# Designing a minibinder for a methyltransferase type 11 domain

A tyrosine on one of the target's β-strands lies in the midst of this binding site, with the binder's helices and strands gathered around it. The target is a methyltransferase type 11 domain-containing protein from Bilateria, possibly a single domain of it, and the binder has 75 residues. Every structure here is computed, and every gain, loss or tie is an estimate rather than a measurement.

Target sequence: MRWALKKRGFRVLEINRWSEKQYDAVYCLNLLDRCDEPLTILQQIKTTLKPGGKVIIAIVLPVHQYVESKYPNHLPKQWLPIKGCTFEEQSNSFINDVLHPAGFTVEKWTRLPYLCEGDIQQAYYWLDDAVFIAKINS

Starting binder: QRKSIREIIKEAFEDLDDELVDFVAALFAFALSSPYSPGSSSKIVVYELEDDNGFNIVAIAFMSSDDDDDDDDDQ

The two are predicted to dock like this:
């Protein structure tokens, strides 16, 4: 994959250096439920967006935060304050309790269900991705 | 009726040319297809693109290490 991106002029950035630049768009894809500090990531996105810039956020809901590299329990350092039991309840809570308090206004969002390869317990999972398009609060 | 990834991106960024929209939609679709399993070799990767007009984007994604092995210059 990186070869195809490099051939098209995409650059691979260091994970600890990407926030040193400004961008017209930031794509945060299936990251916030898999990283140690999702709220910190949101603040970094906010500081890196140029005026008029937008973020696209994809997250699997209902949420199950899981950090692959954090042994033995895979728990994040920061918890997303998402409330509710259903996809729709959590989508609304993600907007109202996570994104808006972090300084974002959601312009549009949608549900994007997909079939994902699974693990030893299940070969495949049906997952519901919530995709949000947001801008910095004025 | 559900919107495609391409439609979502095009609605968000009306000024993006169609070639860039297609590429970002493909990157988005690839990120969604990555394995969602405990114990897989996955890591966070960061990609940047700047078009001819100076419009720049960054994508931060959780991706399978199998896709990452093709670009490893250290080995």
């Amino acid at each position: 994959m990186r070869w195809a991106l490099k051939k098209r002029g995409f650059r691979v950035l260091e994970i600890n250096r990407w926030s040193e630049k400004q961008y017209d768009a930031v794509y945060c894809l299936n990251l916030l439920d898999r990283c140690d500090e999702p709220l910190t990531i949101l603040q970094q996105i906010k500081t890196t967006l140029k005026p008029g810039g937008k973020v696209i956020i994809a997250i699997v809901l209902p949420v199950h935060q899981y950090v692959e590299s954090k042994y033995p329990n895979h728990l994040p350092k920061q918890w997303l304050p998402i409330k509710g039991c259903t996809f729709e309840e959590q989508s609304n809570s993600f907007i109202n309790d996570v994104l808006h308090p972090a300084g974002f206004t959601v312009e549009k969002w949608t549900r994007l269900p997909y079939l994902c390869e699974g693990d030893i317990q299940q070969a495949y999972y049906w997952l519901d991705d919530a995709v949000f398009i947001a801008k910095i609060n004025s | 009726q559900r919107k495609s990834i391409r439609e979502i991106i095009k609605e968000a960024f009306e000024d993006l040319d169609d070639e860039l929209v297609d590429f970002v939609a493909a990157l988005f679709a690839f990120a969604l297809s990555s394995p969602y399993s405990p114990g897989s070799s996955s890591k966070i990767v960061v990609y940047e693109l700047e078009d001819d007009n100076g419009f720049n984007i960054v994508a931060i994604a959780f991706m399978s290490s199998d896709d990452d092995d093709d670009d490893d210059d250290d080995q």

All swaps are made in the binder. Each trial modifies the incumbent, the best design so far, and is judged against it.

## Trial 1

Can you tell me what Ser37→Asn with Gly54→Thr does to affinity for the target?

Prediction: It leaves affinity about the same. Ser37, in a loop, grazes target Glu68, while Asn finds no steady partner. In the second strand, Gly54 brushes target Asp24 and Lys50, and Thr brushes only Asp24. Both positions seem peripheral, and the starting design remains the incumbent.

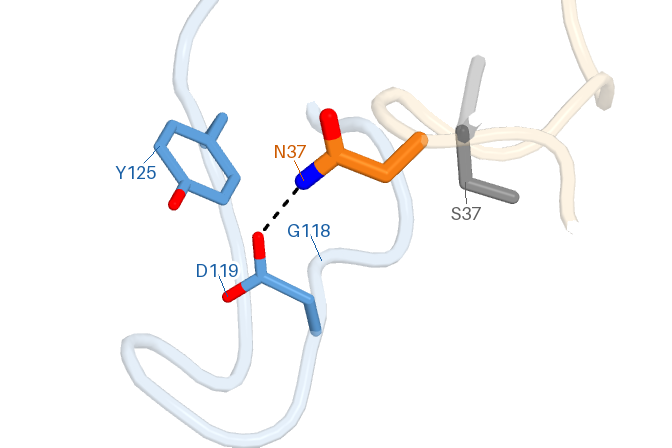
Ser37→Asn near target Gly118, Asp119 and Tyr125, with the old side chain gray, the new one orange and target residues blue. The close-ups each come from a single predicted structure, whose polar contacts are dashed; the text counts only contacts that most of the models share.

## Trial 2

What is the expected binding outcome of Tyr36→Glu?

Prediction: Probably unchanged binding. This loop tyrosine rests against target Arg34, Val60 and Leu127. Glutamate gives up that packing and forms a salt bridge with Arg34, so charge pairing may make up for the lost ring. Tyr36 stays.

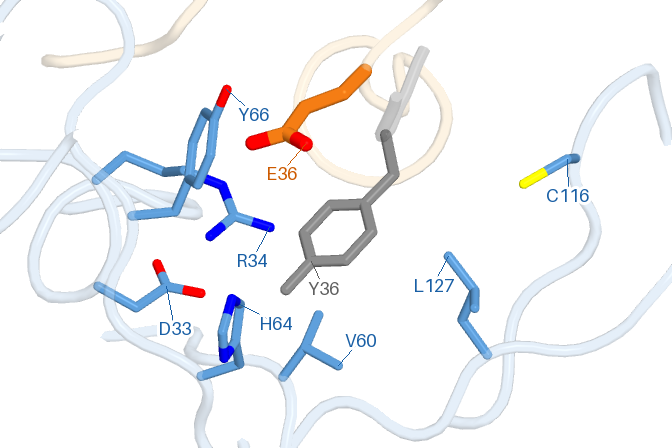
Tyr36→Glu among target residues including Arg34, Val60 and Leu127.

## Trial 3

True or false: would the Tyr47→Phe variant outperform the incumbent in binding the target?

Prediction: False, the two would roughly tie. In the first strand, Tyr47 lies against target Leu5 and Val12. Phenylalanine keeps both and adds Phe10. The hydroxyl appears dispensable on this nonpolar patch, but removing it brings no clear gain, so the swap is dropped.

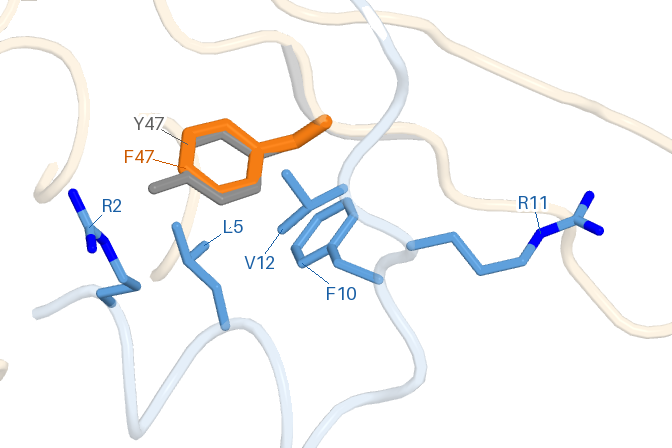
Tyr47→Phe beside target Leu5, Phe10 and Val12.

## Trial 4

In your opinion, does Glu11→Leu with Phe13→Ile push affinity up or down?

Prediction: Neither direction, it seems. Glu11, in the first helix, loses its salt bridge to target Lys108 on becoming leucine. In the following loop, Phe13 covers target Ala25, Lys54 and Ile56, whereas isoleucine reaches only Ala25. New packing elsewhere, including binder Ile9 on target Tyr27, may offset these losses. The incumbent holds.

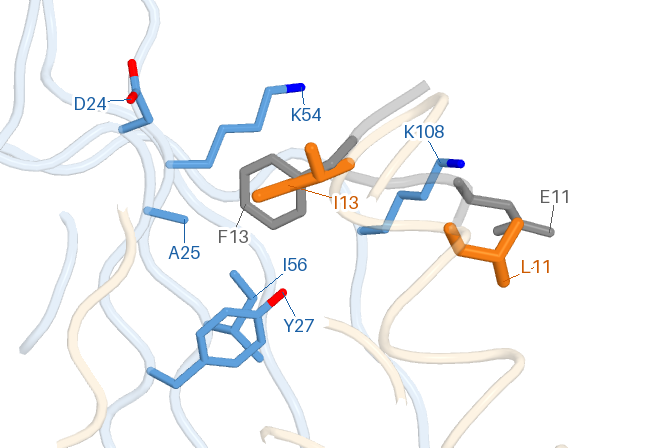
Phe13→Ile and Glu11→Leu with target Ala25, Lys54, Ile56 and Lys108.

## Trial 5

Does Glu48→Gln hurt binding?

Prediction: No, binding is essentially unchanged. Glu48, in the first strand, forms a salt bridge with target Lys21 and packs against Leu13, Lys21 and Tyr23. Neutral glutamine retains only the Leu13 packing and a backbone hydrogen bond with target Arg11. The charge therefore seems optional here, though Glu48 stays.

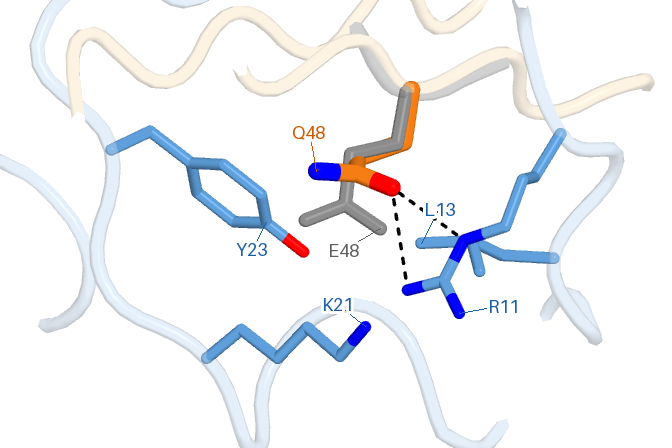
Glu48→Gln beside target Arg11, Leu13, Lys21 and Tyr23.

## Trial 6

What does Ile44→His with Glu48→Phe do to affinity for the target?

Prediction: It lowers affinity. The complex can no longer be modelled with confidence, so the new contacts are unknown. Ile44, in the first strand, sits against target Ile15 and Leu31, where polar histidine may fit poorly. At 48, lost charge alone is an unlikely cause, given the glutamine result, but a bulky ring might disturb strand pairing. Either swap could be responsible, and both are discarded.

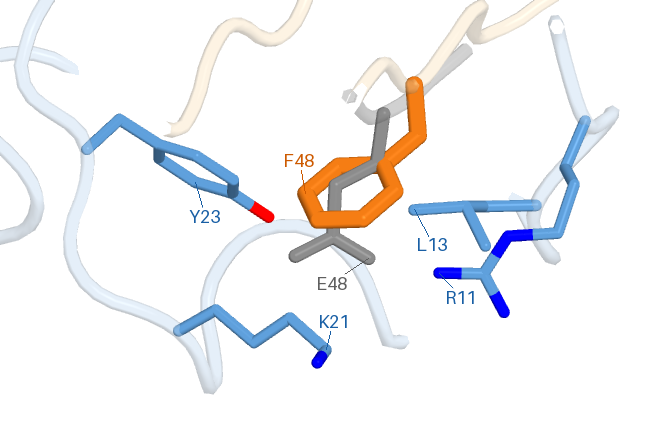
Glu48→Phe with target Arg11, Leu13, Lys21 and Tyr23.

## Trial 7

What binding outcome would you expect from Ala59→Val?

Prediction: Probably improved binding. Ala59, in the second strand, scarcely reaches target Tyr27. Valine packs against both Tyr27 and Leu29, and binder Phe62 gains a backbone hydrogen bond with target Leu29. Valine's branched side chain suits β-strands and plausibly fills a nonpolar gap that alanine leaves open. This variant becomes the incumbent.

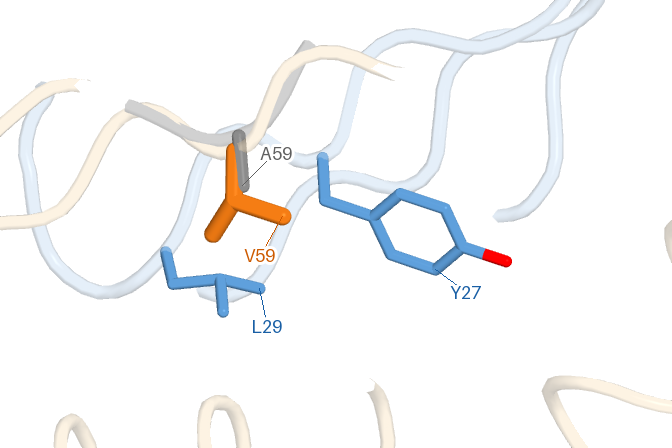
Ala59→Val beside target Tyr27 and Leu29.

## Trial 8

True or false: would Pro38→Gln with Asp52→Gln outperform the incumbent?

Prediction: False, they would come out about even. Both positions lie in loops, and neither holds a steady target contact before or after the swap. Glutamine presumably just faces solvent. Neither swap is kept.

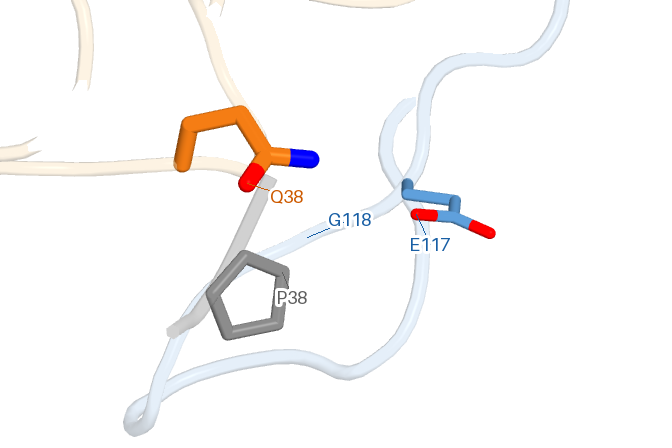
Pro38→Gln near target Glu117 and Gly118.

## Trial 9

Which way would you say Ala61→Glu with Phe62→Leu pushes affinity?

Prediction: Down. Both are in the second strand. Ala61 lightly touches target Leu29, and glutamate brings a charge close to Leu29 and Leu31 without finding a partner. Leucine at 62 keeps phenylalanine's packing on target Arg34 and adds Leu31, but loses the backbone hydrogen bond with Leu29. The unpaired charge or looser strand pairing could explain the drop. The incumbent stands.

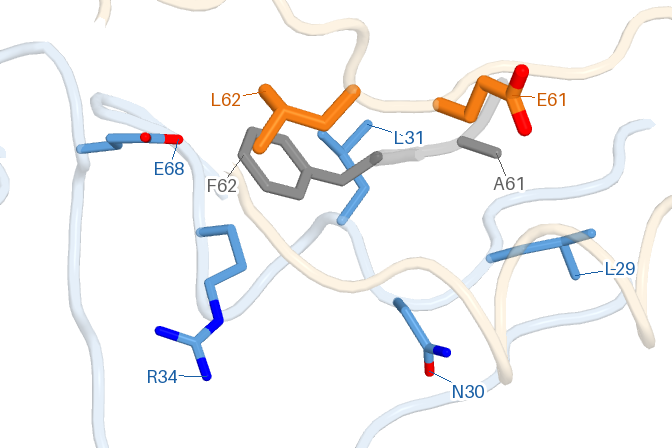
Phe62→Leu and Ala61→Glu with target Leu29, Leu31 and Arg34.

## Trial 10

Does Asp17→Trp with Gly54→Gln hurt binding?

Prediction: Yes, it hurts binding. Asp17, in a loop, has no steady contact, while tryptophan spreads over target Lys108, Trp109, Thr110 and Ile133. Glutamine at 54 grazes target Asp24 and loses glycine's light touch on Lys50. A few contacts vanish elsewhere, including binder Asn56's hydrogen bond to target Gln22, but the contacts give no clear reason for the decline. Both swaps are dropped.

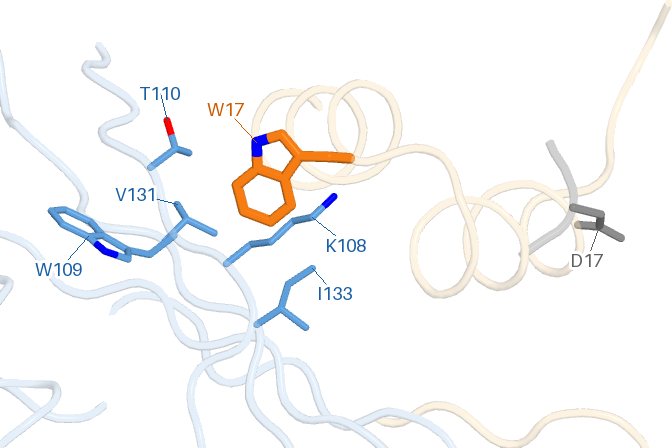
Asp17→Trp near target Lys108, Trp109, Thr110 and Ile133, with the old binder laid onto the new pose.

## Trial 11

Can you say what Ser33→Ala with Glu48→Asp does to affinity?

Prediction: It leaves affinity much as it is. Ser33, in the second helix, only skims target Tyr114, and alanine loses that contact. Aspartate at 48 keeps the backbone bond to target Arg11 and forms salt bridges with both Arg11 and Lys21, while packing less than glutamate. This again suggests that charge pairing counts for little here. The incumbent is retained.

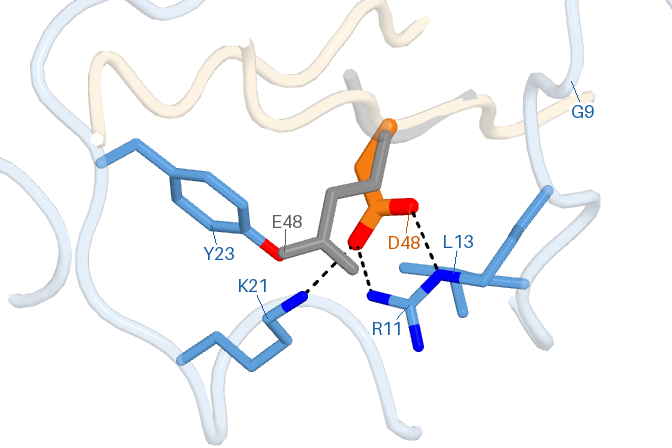
Glu48→Asp beside target Arg11, Leu13, Lys21 and Tyr23.

## Trial 12

What is the expected binding outcome of Phe28→Trp with Asn56→Arg?

Prediction: Probably much improved binding. Phe28, in the second helix, packs against target Leu29, Ala58 and Val131. Tryptophan keeps these and also reaches Tyr27, Ile56 and Leu112. In the second strand, arginine at 56 preserves asparagine's backbone pairing with target Asp24 and Ala25, its packing on Tyr23 and its bond to the Gln22 backbone. It loses side-chain hydrogen bonds to Lys50 and the Asp24 backbone.

Fuller coverage of a hydrophobic patch by the larger ring is an appealing explanation, but neither swap is tested alone. Both enter the new incumbent.

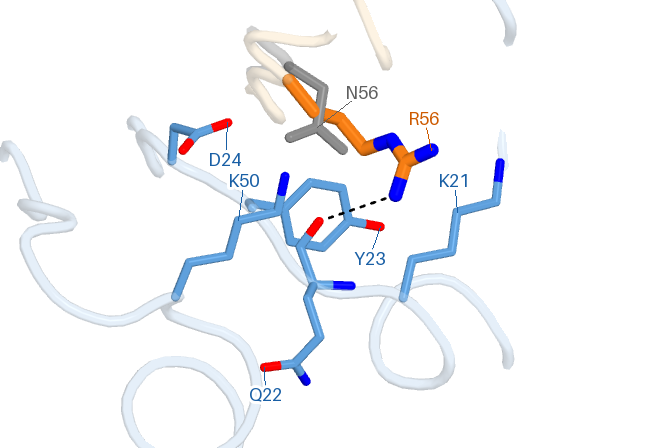
Asn56→Arg with target Gln22, Tyr23, Asp24 and Lys50.

## Trial 13

True or false: would the variant with Ile8→Gly and Ile60→Tyr outperform the incumbent?

Prediction: False, it would underperform by a wide margin. No reliable bound structure emerges. Ile8, in the first helix, rests on target Thr110 and Val131, and glycine both removes that side chain and tends to destabilize helices. Ile60, in the second strand, nestles against target Trp18 and Leu31, where tyrosine may be too bulky. The blame cannot be divided, and both isoleucines stay.

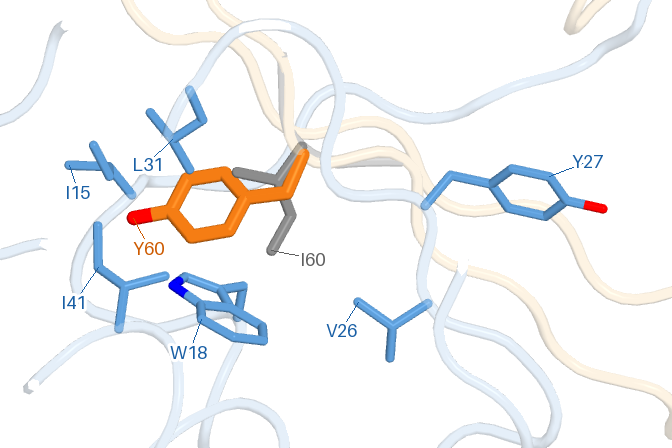
Ile60→Tyr among target Trp18, Val26, Tyr27 and Leu31.

## Trial 14

What is your view: does Ile44→Met with Val46→Ala push affinity up or down?

Prediction: Up. In the first strand, methionine keeps isoleucine's contacts with target Ile15 and Leu31 and extends to Trp18 and Ile41. Alanine gives up valine's packing on target Leu13 and Ile15, but still touches Trp18 and bonds to the Leu13 backbone. Binder Ile60 also gains target Val26 and Cys28. The smaller residue may make room for the longer, flexible one, though their separate effects are unknown. The pair is carried forward.

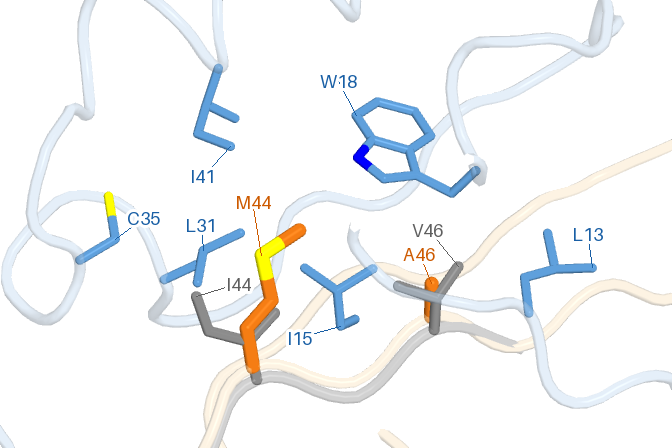
Val46→Ala and Ile44→Met with target Leu13, Ile15, Trp18, Leu31 and Ile41.

## Trial 15

Does Ala12→Tyr with Ile60→Val hurt binding?

Prediction: Yes, it hurts binding greatly. Ala12, in a loop, packs against target Ile56 and Ile133 and makes a backbone hydrogen bond to Lys54. Tyrosine lies against Lys108 and Ile133 instead, and binder Ile9 loses its hold on target Tyr27. Valine at 60 preserves the backbone pairing with target Tyr27 and Leu29 but no longer reaches Val26 or Ile45. Crowding at 12, underfilling at 60, or both could be the cause. Neither swap is kept.

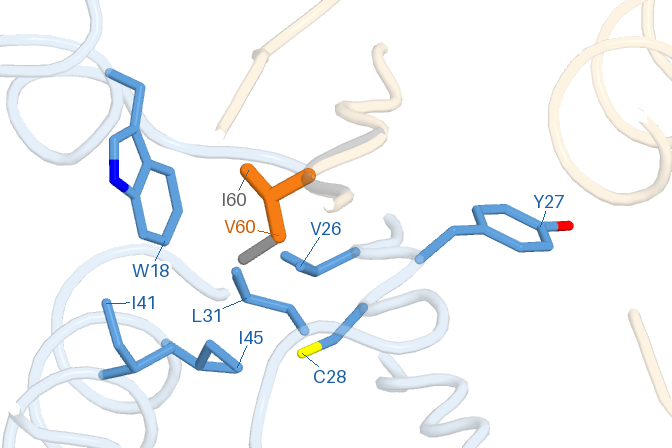
Ile60→Val among target Trp18, Val26, Cys28, Leu31 and Ile45.

## Trial 16

What does Val24→Ile with Ala61→Leu do to affinity for the target?

Prediction: It leaves affinity about unchanged. In the second helix, isoleucine packs against target Tyr27 just as valine does. Ala61 rests on target Leu29, while leucine only brushes Leu29 and Leu31, so the added bulk seems tolerated but unproductive. Binder Ile60 loses target Val26 and Ile45 here too, suggesting that those losses alone do not explain the previous trial. The incumbent stays.

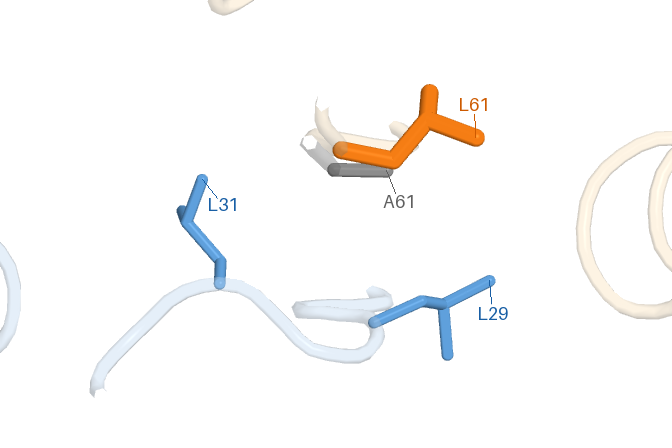
Ala61→Leu beside target Leu29 and Leu31.

## The best design and what this target wants

The best design comes from trial 14 and carries Phe28→Trp, Ile44→Met, Val46→Ala, Asn56→Arg and Ala59→Val. It is predicted to bind far better than the starting design, with a confidently modelled interface.

Final binder: QRKSIREIIKEAFEDLDDELVDFVAALWAFALSSPYSPGSSSKMVAYELEDDNGFRIVVIAFMSSDDDDDDDDDQ

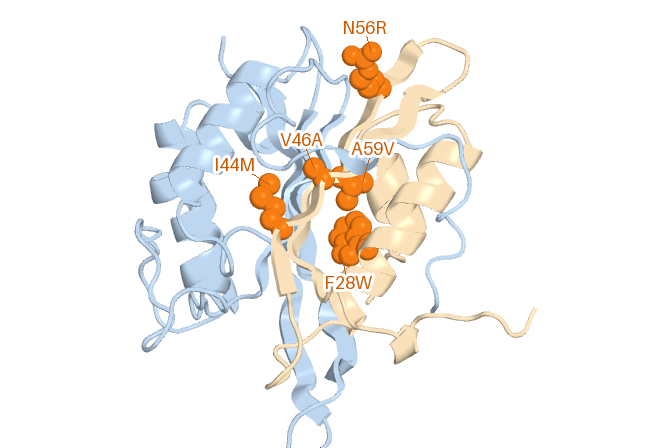
The final complex, with the target pale blue, the binder pale orange and side chains that differ from the start shown as orange spheres.

The predictions favor backbone pairing supported by well-fitted nonpolar side chains. Binder positions 46 and 48 pair with target Leu13 and Arg11, while 56, 58 and 60 pair along target Asp24 to Leu29. The clearest single gain is valine at binder 59, beside target Leu29.

On the helical side, the favored design places a large aromatic, Trp28, over target Leu29, Ile56, Ala58, Leu112 and Val131, a swap adopted together with Arg56. It also keeps hydrophobic Ile8 and small Ala12. Around target Trp18 and Leu31, the favored combination is a flexible methionine at binder 44, a small alanine at 46 and isoleucine at 60.

Peripheral loop positions such as 37, 38 and 52, and extra salt bridges at 36 or 48, offer little predicted gain. The swaps to be wary of, each seen only in a losing pair, include glycine at 8, bulky rings at 12, 17 or 48, histidine at 44, tyrosine or valine at 60, and glutamate at 61 beside the target's leucines.